Engineer: The target is a DUF4279 domain-containing protein from Myxococcaceae, possibly just one domain of it, and the binder is a nanobody, numbered sequentially along its chain.

Target sequence: MIVGVLRVSSPAFDVKAFLTRFPGLEPETVWRRGEPRQPRGEHADSGFHRTIVEAETGGEAVAEASRALTAMGPALEELRRLAVPCVVDFGMFIGGARRFTGSLALSPGDLRWFAEQGVGVTVSAYPASDEEDAEPASH

Starting nanobody: QVQLVESGGGLVQSGDSLRLSCTASGRFLTILYMGWYRQAPGKRRELVADISKDGSTNYADSVKGRFTISRDNTKDTVYLQMNSLKPEDTAVYYCNALTEFLGADYWGKGTQVTVSS

Predicted complex (target, then binder):
Amino acid sequence: MIVGVLRVSSPAFDVKAFLTRFPGLEPETVWRRGEPRQPRGEHADSGFHRTIVEAETGGEAVAEASRALTAMGPALEELRRLAVPCVVDFGMFIGGARRFTGSLALSPGDLRWFAEQGVGVTVSAYPASDEEDAEPASH
Amino acid sequence: QVQLVESGGGLVQSGDSLRLSCTASGRFLTILYMGWYRQAPGKRRELVADISKDGSTNYADSVKGRFTISRDNTKDTVYLQMNSLKPEDTAVYYCNALTEFLGADYWGKGTQVTVSS
Repeated sequence: MIVGVLRVSSPAFDVKAFLTRFPGLEPETVWRRGEPRQPRGEHADSGFHRTIVEAETGGEAVAEASRALTAMGPALEELRRLAVPCVVDFGMFIGGARRFTGSLALSPGDLRWFAEQGVGVTVSAYPASDEEDAEPASH
Repeated sequence: QVQLVESGGGLVQSGDSLRLSCTASGRFLTILYMGWYRQAPGKRRELVADISKDGSTNYADSVKGRFTISRDNTKDTVYLQMNSLKPEDTAVYYCNALTEFLGADYWGKGTQVTVSS
């Protein structure tokens, strides 16, 4: 399982106004500068994030991210105009019995395309456990 | 990915007690912190209390000595015991959880606590 989260934030970003203009984004988390954050302190910026990828392979994950970002074309264009950083963070569990290694392969064309969208790529790897290796959540 | 369900809110009188609970469910459920925030009308959301996976607690000054947070990691549940309630404790109380996987904060829908004088 690879999960991709779109992360969008900036200290000067008026996230409330932006989301009012683009209601179809449906973010999972929204925060504004100065709001409280865990474990402590206040958010230094305003932003949102949303899961846009749940895939079994790296190739599927990249393709799914491309489709989701294409569907957000007008919103991404506005974020580029506002100079608000955008990143897709790909998370995966590795080192377990089901998936000892994991990979995310981005062709030169993929890299160019993400750059053209103004979207960075991060990969976050986590140690697997027997529980993360359990049967898929089909039940 | 993670859902938080609060319960235990209601209308009480000054000096009364209430116990809130919040249960987390979902995939990749390693939770670093769980806690309670509150928001009164016209005010910013503020921390009430949180508790780490290892049991370390933190409280807002306004609730120290009156509120107690506790956590049952086997049920992915956090509790807030609220004693000696005051009208200024009136707010919507939100459960929050910070997960290890992709460092995401999740929020409950909130539960209303109203303390009449």

How does it sit?

Analyst: All structures and outcomes here are computed, not measured. The nanobody covers two areas. On the target's strands, its CDR3 residues Phe101 and Leu102 lie against a largely hydrophobic patch including Val3, Val5 and Tyr126, while Phe28 of CDR1 meets target Phe93. Along a target loop, binder Tyr33, Tyr37, Asn58, Asn96 and Leu98 contact Pro36, Gln38, Pro39 and Arg40 between them.

Engineer: Take L102V. The binder's Leu102 rests against target Val3, Val5, Asp89 and Gly91, and its backbone hydrogen-bonds to Arg7 and Tyr126. What happens?

Analyst: The variant is predicted to bind far worse, with no reliable placement on the target. Valine is still hydrophobic, but it is shorter and branches next to the backbone, so it may not reach the same surface.

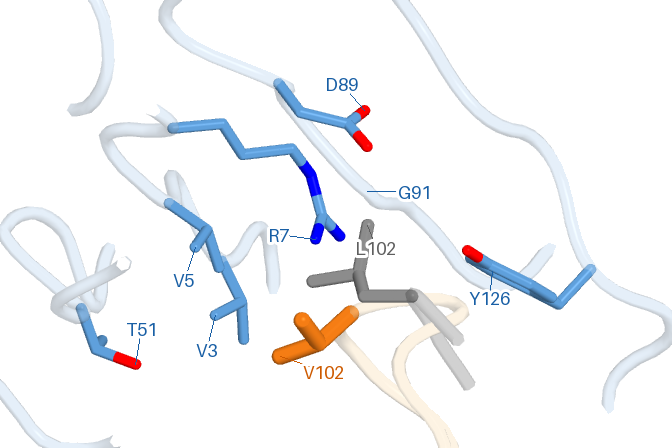
L102V near target Val3, Val5 and Tyr126, with the old side chain in gray, the new one in orange and target residues in blue. Each close-up shows one of several predicted models, with close polar atoms joined by dashes; the text goes by what most predictions agree on, which may be fewer bonds.

Engineer: What about L102P, at that same contact with the strands?

Analyst: It ranks lower than the starting design, and its position is uncertain. Proline has no backbone NH and restricts the loop's shape, which could disturb the hydrogen bonds as well as the packing.

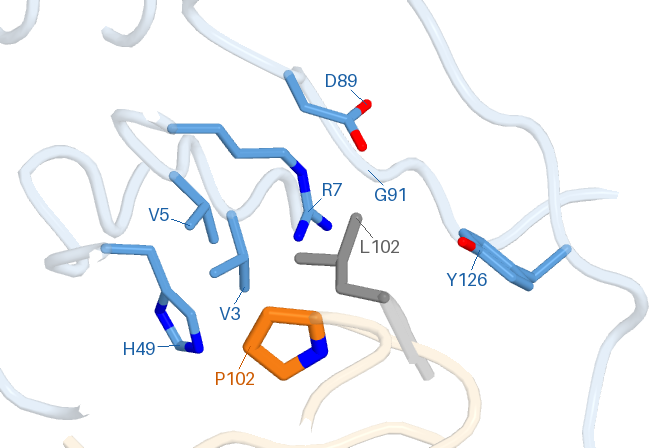
L102P with target Val3, Val5, Arg7 and Tyr126.

Engineer: And L102G, removing the side chain that meets the two target valines?

Analyst: The modelled interaction gets much weaker, and no convincing arrangement emerges. Glycine can still form backbone hydrogen bonds, so the likely costs are lost hydrophobic contact and a floppier loop.

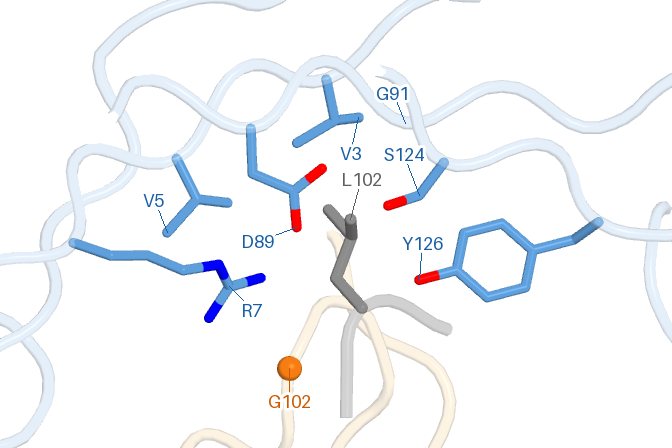
L102G beside target Val3, Val5, Asp89 and Tyr126.

Engineer: L102N puts an amide of roughly leucine's shape on that patch. How does it fare?

Analyst: It is predicted to bind more weakly, again without a dependable pose. Similar shape appears insufficient, perhaps because valines offer a polar amide nothing in exchange for the water it sheds.

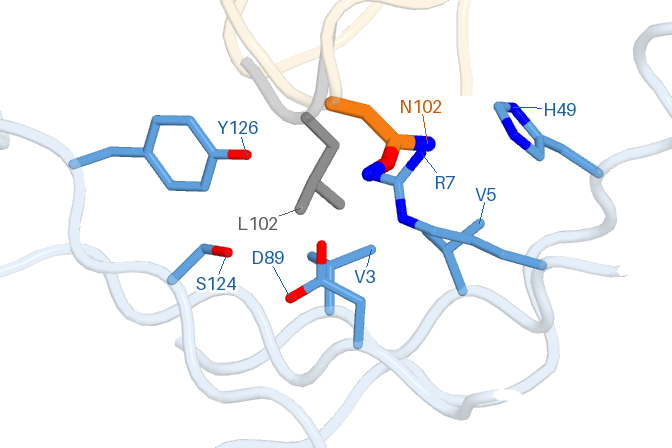
L102N among target Val3, Val5, Asp89 and Tyr126.

Engineer: In CDR1, F28A trims away the ring that touches target Phe93. What follows?

Analyst: The ranking is about the same, so the starting design remains the current lead. Ala28 contacts target Glu131 instead, and binder Leu29 takes over at Phe93. That replacement may explain why the ring can be spared.

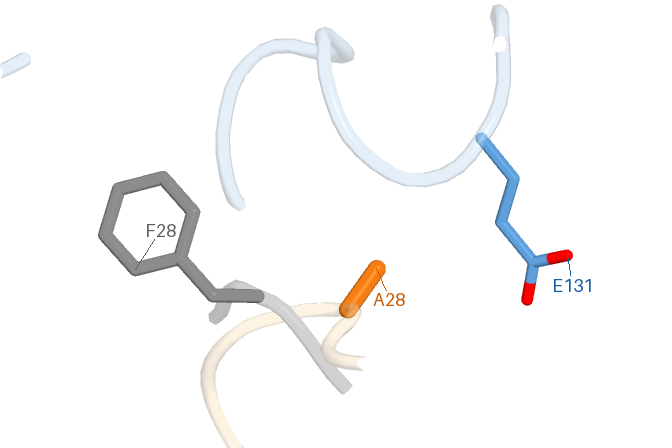
F28A near target Glu131, with the old binder laid onto the new pose.

Engineer: In CDR2, Asn58 lies against Arg40 of the target loop. What does N58Y do?

Analyst: This variant is predicted to bind better and becomes the current lead. Tyr58 keeps the Arg40 contact, and the binder's framework Leu47 now joins it. An aromatic ring offers arginine a broad face for stacking and cation–pi attraction, which plausibly suits it better than a small amide.

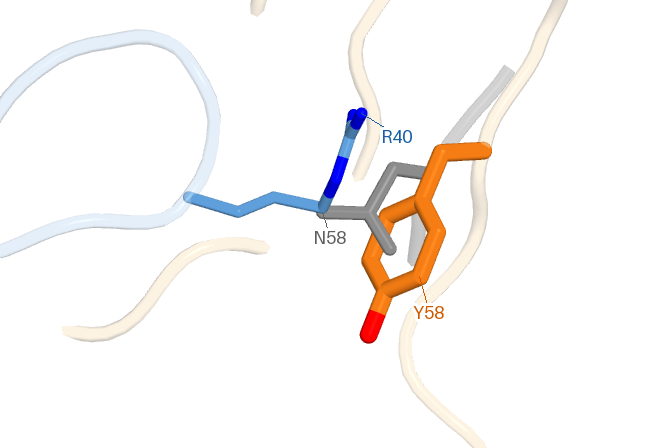
N58Y next to target Arg40.

Engineer: With Tyr58 in place, consider G26L. This CDR1 glycine has no consistent contact with the target.

Analyst: It ranks far below the current lead, and the complex cannot be placed with confidence. Contacts don't explain that. Glycine may permit a backbone turn in CDR1 that leucine resists.

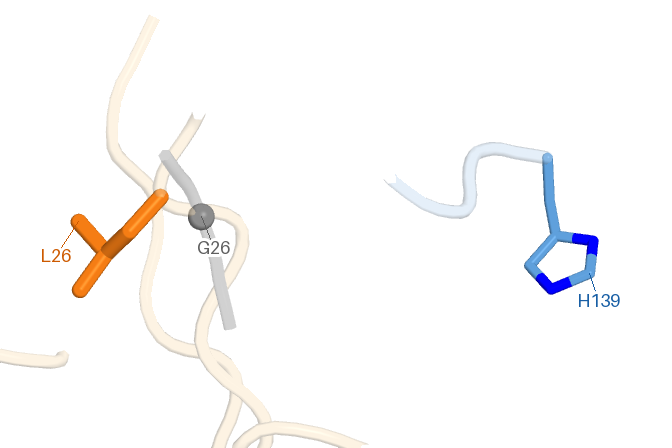
G26L with target His139.

Engineer: In the current lead, Asp50 of CDR2 forms a salt bridge with target Arg40. What about D50G?

Analyst: Predicted binding is much worse, with no trustworthy pose. Glycine leaves no polar side chain facing the target loop and may also loosen the binder's strand. This mutation alone cannot tell us whether the charge matters.

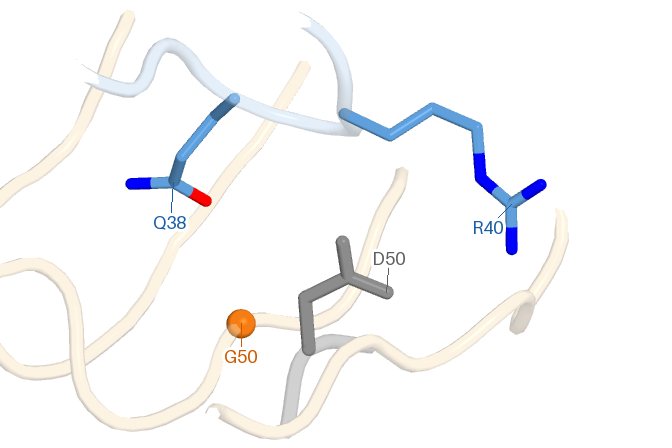
D50G near target Gln38 and Arg40.

Engineer: The binder's Asn96 sits against target Gln38 and hydrogen-bonds to it. How does N96Q compare?

Analyst: The modelled interaction gets weaker, and the docking becomes uncertain. Glutamine has the same amide one carbon further out, so the fit with Gln38 probably depends on length.

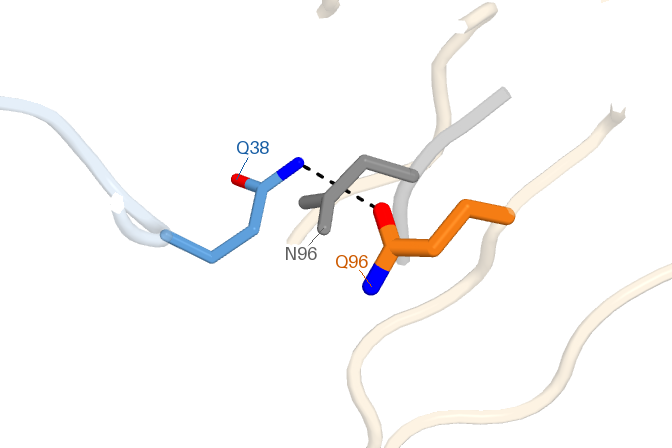
N96Q beside target Gln38.

Engineer: Ala104 in CDR3 only grazes target His49. What comes of A104P?

Analyst: The variant is predicted to bind far more weakly and has no well-defined placement. So light a contact hardly accounts for that. Proline may bend the backbone that presents binder residues 101 and 102.

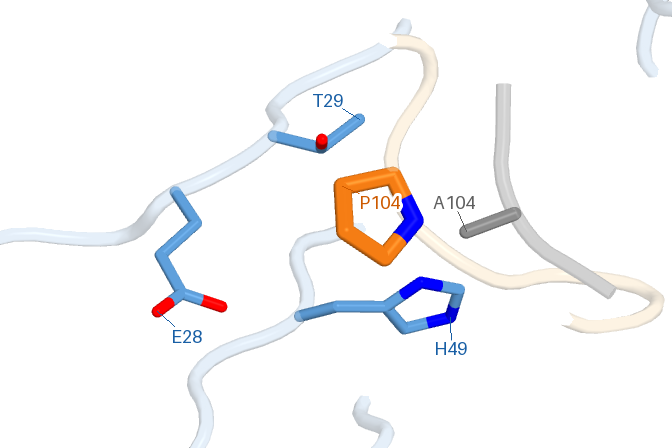
A104P with target Glu28, Thr29 and His49.

Engineer: Back to position 28, with F28I. In the current lead, the ring touches target Met1, Val3 and Phe93.

Analyst: It ranks lower. Ile28 just brushes target Glu131, and two distant contacts go, binder Arg45 with Pro36 and Leu47 with Arg40. Alanine is tolerated in the starting design, so losing the ring may not be the whole cause. Isoleucine's branching might suit CDR1 poorly, though the backgrounds differ too.

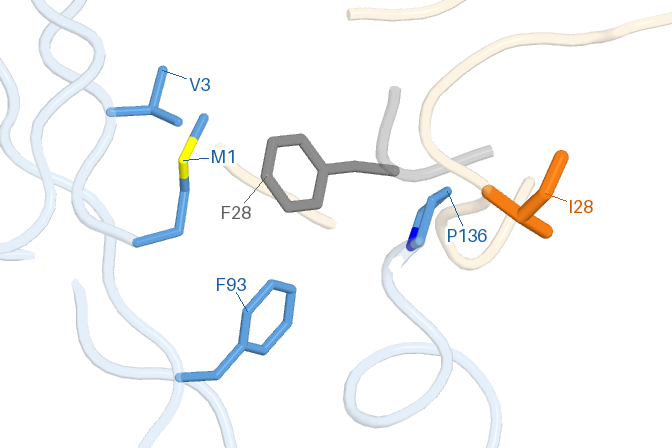
F28I near target Met1, Val3 and Phe93.

Engineer: Tyr33 of CDR1 lies along target Gln38 and Pro39. What is the result of Y33E?

Analyst: It is predicted to bind worse. Glu33 makes only faint contact with those residues, and binder Leu47 loses Arg40. In this background the ring seems to help seat the target loop, as flat aromatic surfaces often do against proline.

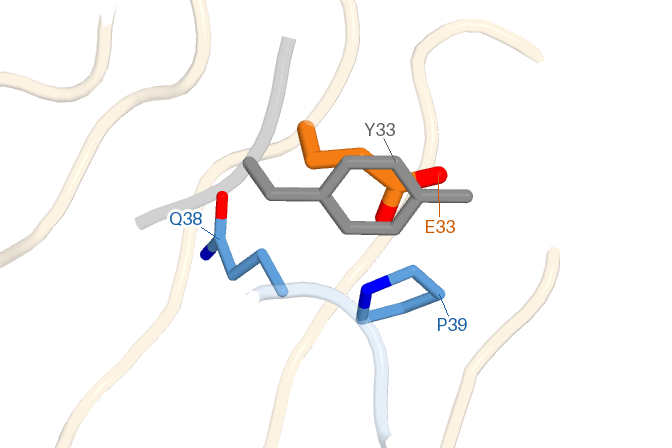
Y33E alongside target Gln38 and Pro39.

Engineer: D50N swaps the acid that pairs with target Arg40 for a neutral amide. Where does that land?

Analyst: It is predicted to bind more tightly and becomes the current lead, keeping Tyr58. The salt bridge is gone, but Asn50 hydrogen-bonds to target Gln38 and the backbone of Pro39, and binder Tyr37 gains a bond to the backbone of target Arg37. Unlike aspartate, asparagine can donate hydrogen bonds as well as accept them. Taken with the glycine result, this suggests the site needs a polar side chain more than a charge.

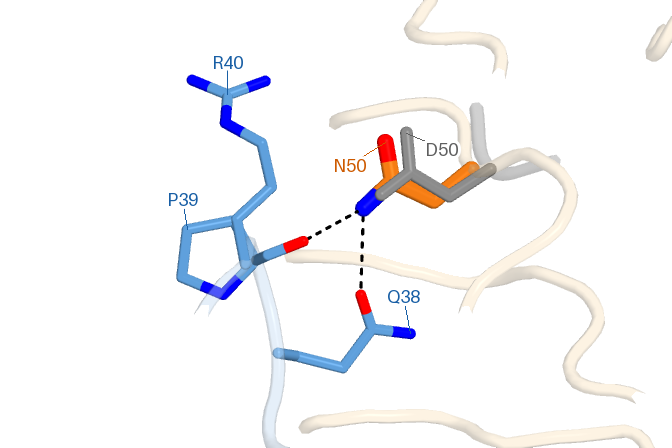
D50N with target Gln38, Pro39 and Arg40.

Engineer: On that design, take G103N. This CDR3 glycine lightly touches target Arg7, His49 and Tyr126.

Analyst: The modelled interaction gets stronger, so the current lead now carries Asn103 too. Its backbone hydrogen-bonds to target Arg37, while binder Tyr37 gives up its bond to that residue and settles against Gln38. Tyr33 gains a backbone bond to Gln38, and Phe101 trades target Gly91 and Met92 for Val5. Since the new bonds use backbone atoms, asparagine may act by favoring a different CDR3 shape.

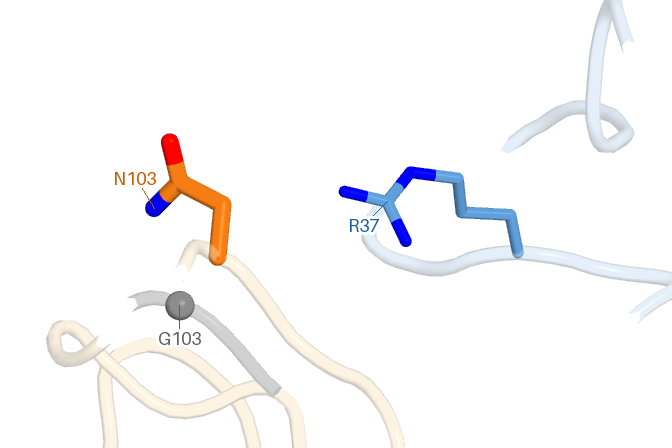
G103N next to target Arg37.

Engineer: What does Y33E do in this background? Tyr33 now has that backbone bond to Gln38, besides lying against Gln38 and Pro39.

Analyst: Predicted binding is essentially unchanged, and the current lead keeps tyrosine. Glu33 retains the bond and the Gln38 contact, though it loses Pro39 and binder Leu98 loses Gln38. With Asn50 and Asn103 also holding the target loop, the ring may matter less. A mutation's cost can depend on its surroundings.

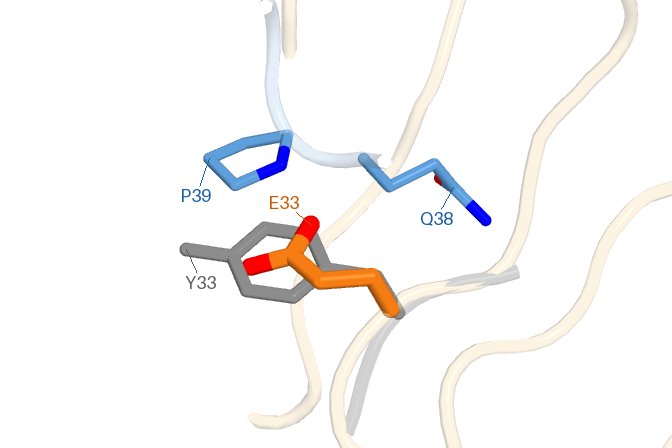
Y33E with target Gln38 and Pro39.

Engineer: The binder's Gly35 makes only glancing contact with target Gln38. How about G35L?

Analyst: It ranks much lower. Leu35 does press against Gln38, but the nanobody shifts. Binder Arg27 loses a salt bridge with Glu54, Phe28 loses Val3, and Tyr33 loses its bond to Gln38, although Phe101 and Leu102 pick up some strand contacts. The leucine probably crowds the space Gln38 occupies.

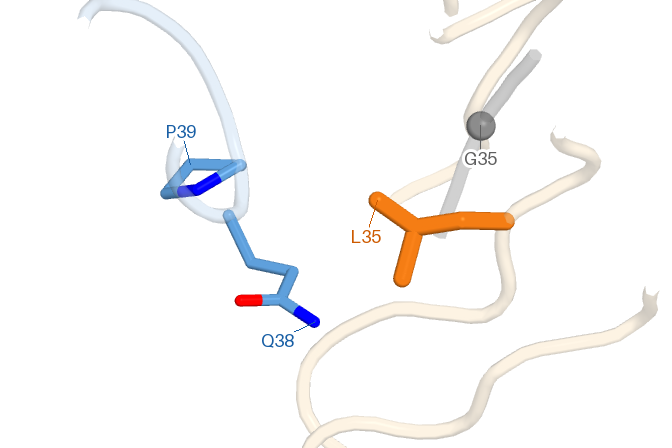
G35L beside target Gln38 and Pro39.

Engineer: Consider L102Y. In the current lead, Leu102 contacts target Val5 and His49, with a backbone bond to Tyr126.

Analyst: The variant is predicted to bind more weakly. Tyr102 keeps that bond, touches Val5 and Asp89, and hydrogen-bonds to the backbones of Val3, Asp89 and Gly91. However, binder Glu100 loses Tyr126 and Phe101 loses Val5. The larger ring may displace its neighbors, and burying a hydroxyl has a cost that could offset its bonds.

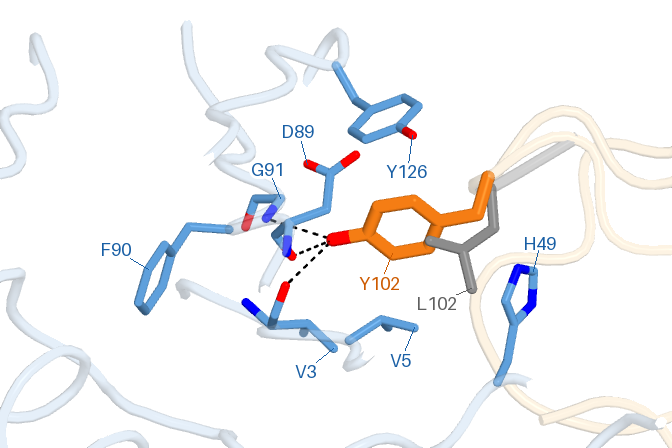
L102Y among target Val3, Val5, Asp89, Gly91 and Tyr126.

Engineer: Next door, Phe101 spans target Val3, Val5, Phe93 and Tyr126. What happens with F101I?

Analyst: The modelled interaction gets far weaker. Ile101 reaches Phe93 and Tyr126 but neither valine. Binder Leu102 moves from His49 to Asp89, and Ala104 meets His49. Hydrophobicity alone seems inadequate here, where a broad ring can bridge all four target residues.

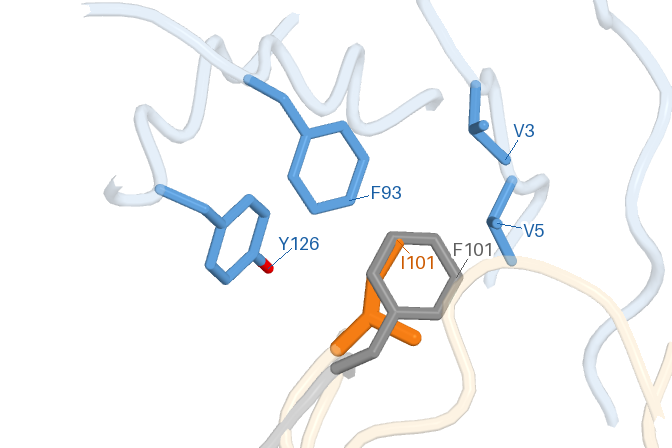
F101I with target Val3, Val5, Phe93 and Tyr126.

Engineer: Which design comes out best overall?

Analyst: The one carrying N58Y, D50N and G103N. It ranks far above the starting design, and its interface is predicted with confidence.

Final sequence: QVQLVESGGGLVQSGDSLRLSCTASGRFLTILYMGWYRQAPGKRRELVANISKDGSTYYADSVKGRFTISRDNTKDTVYLQMNSLKPEDTAVYYCNALTEFLNADYWGKGTQVTVSS

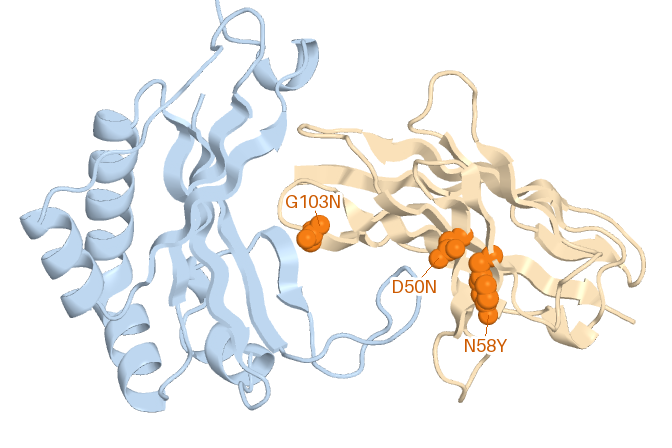
The final complex, with the target in pale blue, the binder in pale orange and side chains that differ from the start as orange spheres.

Engineer: So what does this target want from a binder?

Analyst: On the target's strands, the predictions favor an aromatic ring at binder position 101 and leucine at 102, covering the patch around Val3, Val5, Phe93 and Tyr126. Smaller, polar and larger replacements for that leucine all rank lower.

Along the target loop, where all three retained mutations make their contacts, they favor short neutral amides at binder positions 50 and 96 to hydrogen-bond with Gln38, tyrosine at 58 against Arg40, and asparagine at 103, whose backbone meets Arg37. Positions 28 and 33 tolerate some change, depending on the replacement and background.

The predictions argue against bulk at binder glycines 26 and 35, proline at 102 or 104, a longer amide at 96, isoleucine at 28 or 101, and removing the side chain at 50. Extra contacts at one residue appear to be of little use when they unseat the rest of the interface.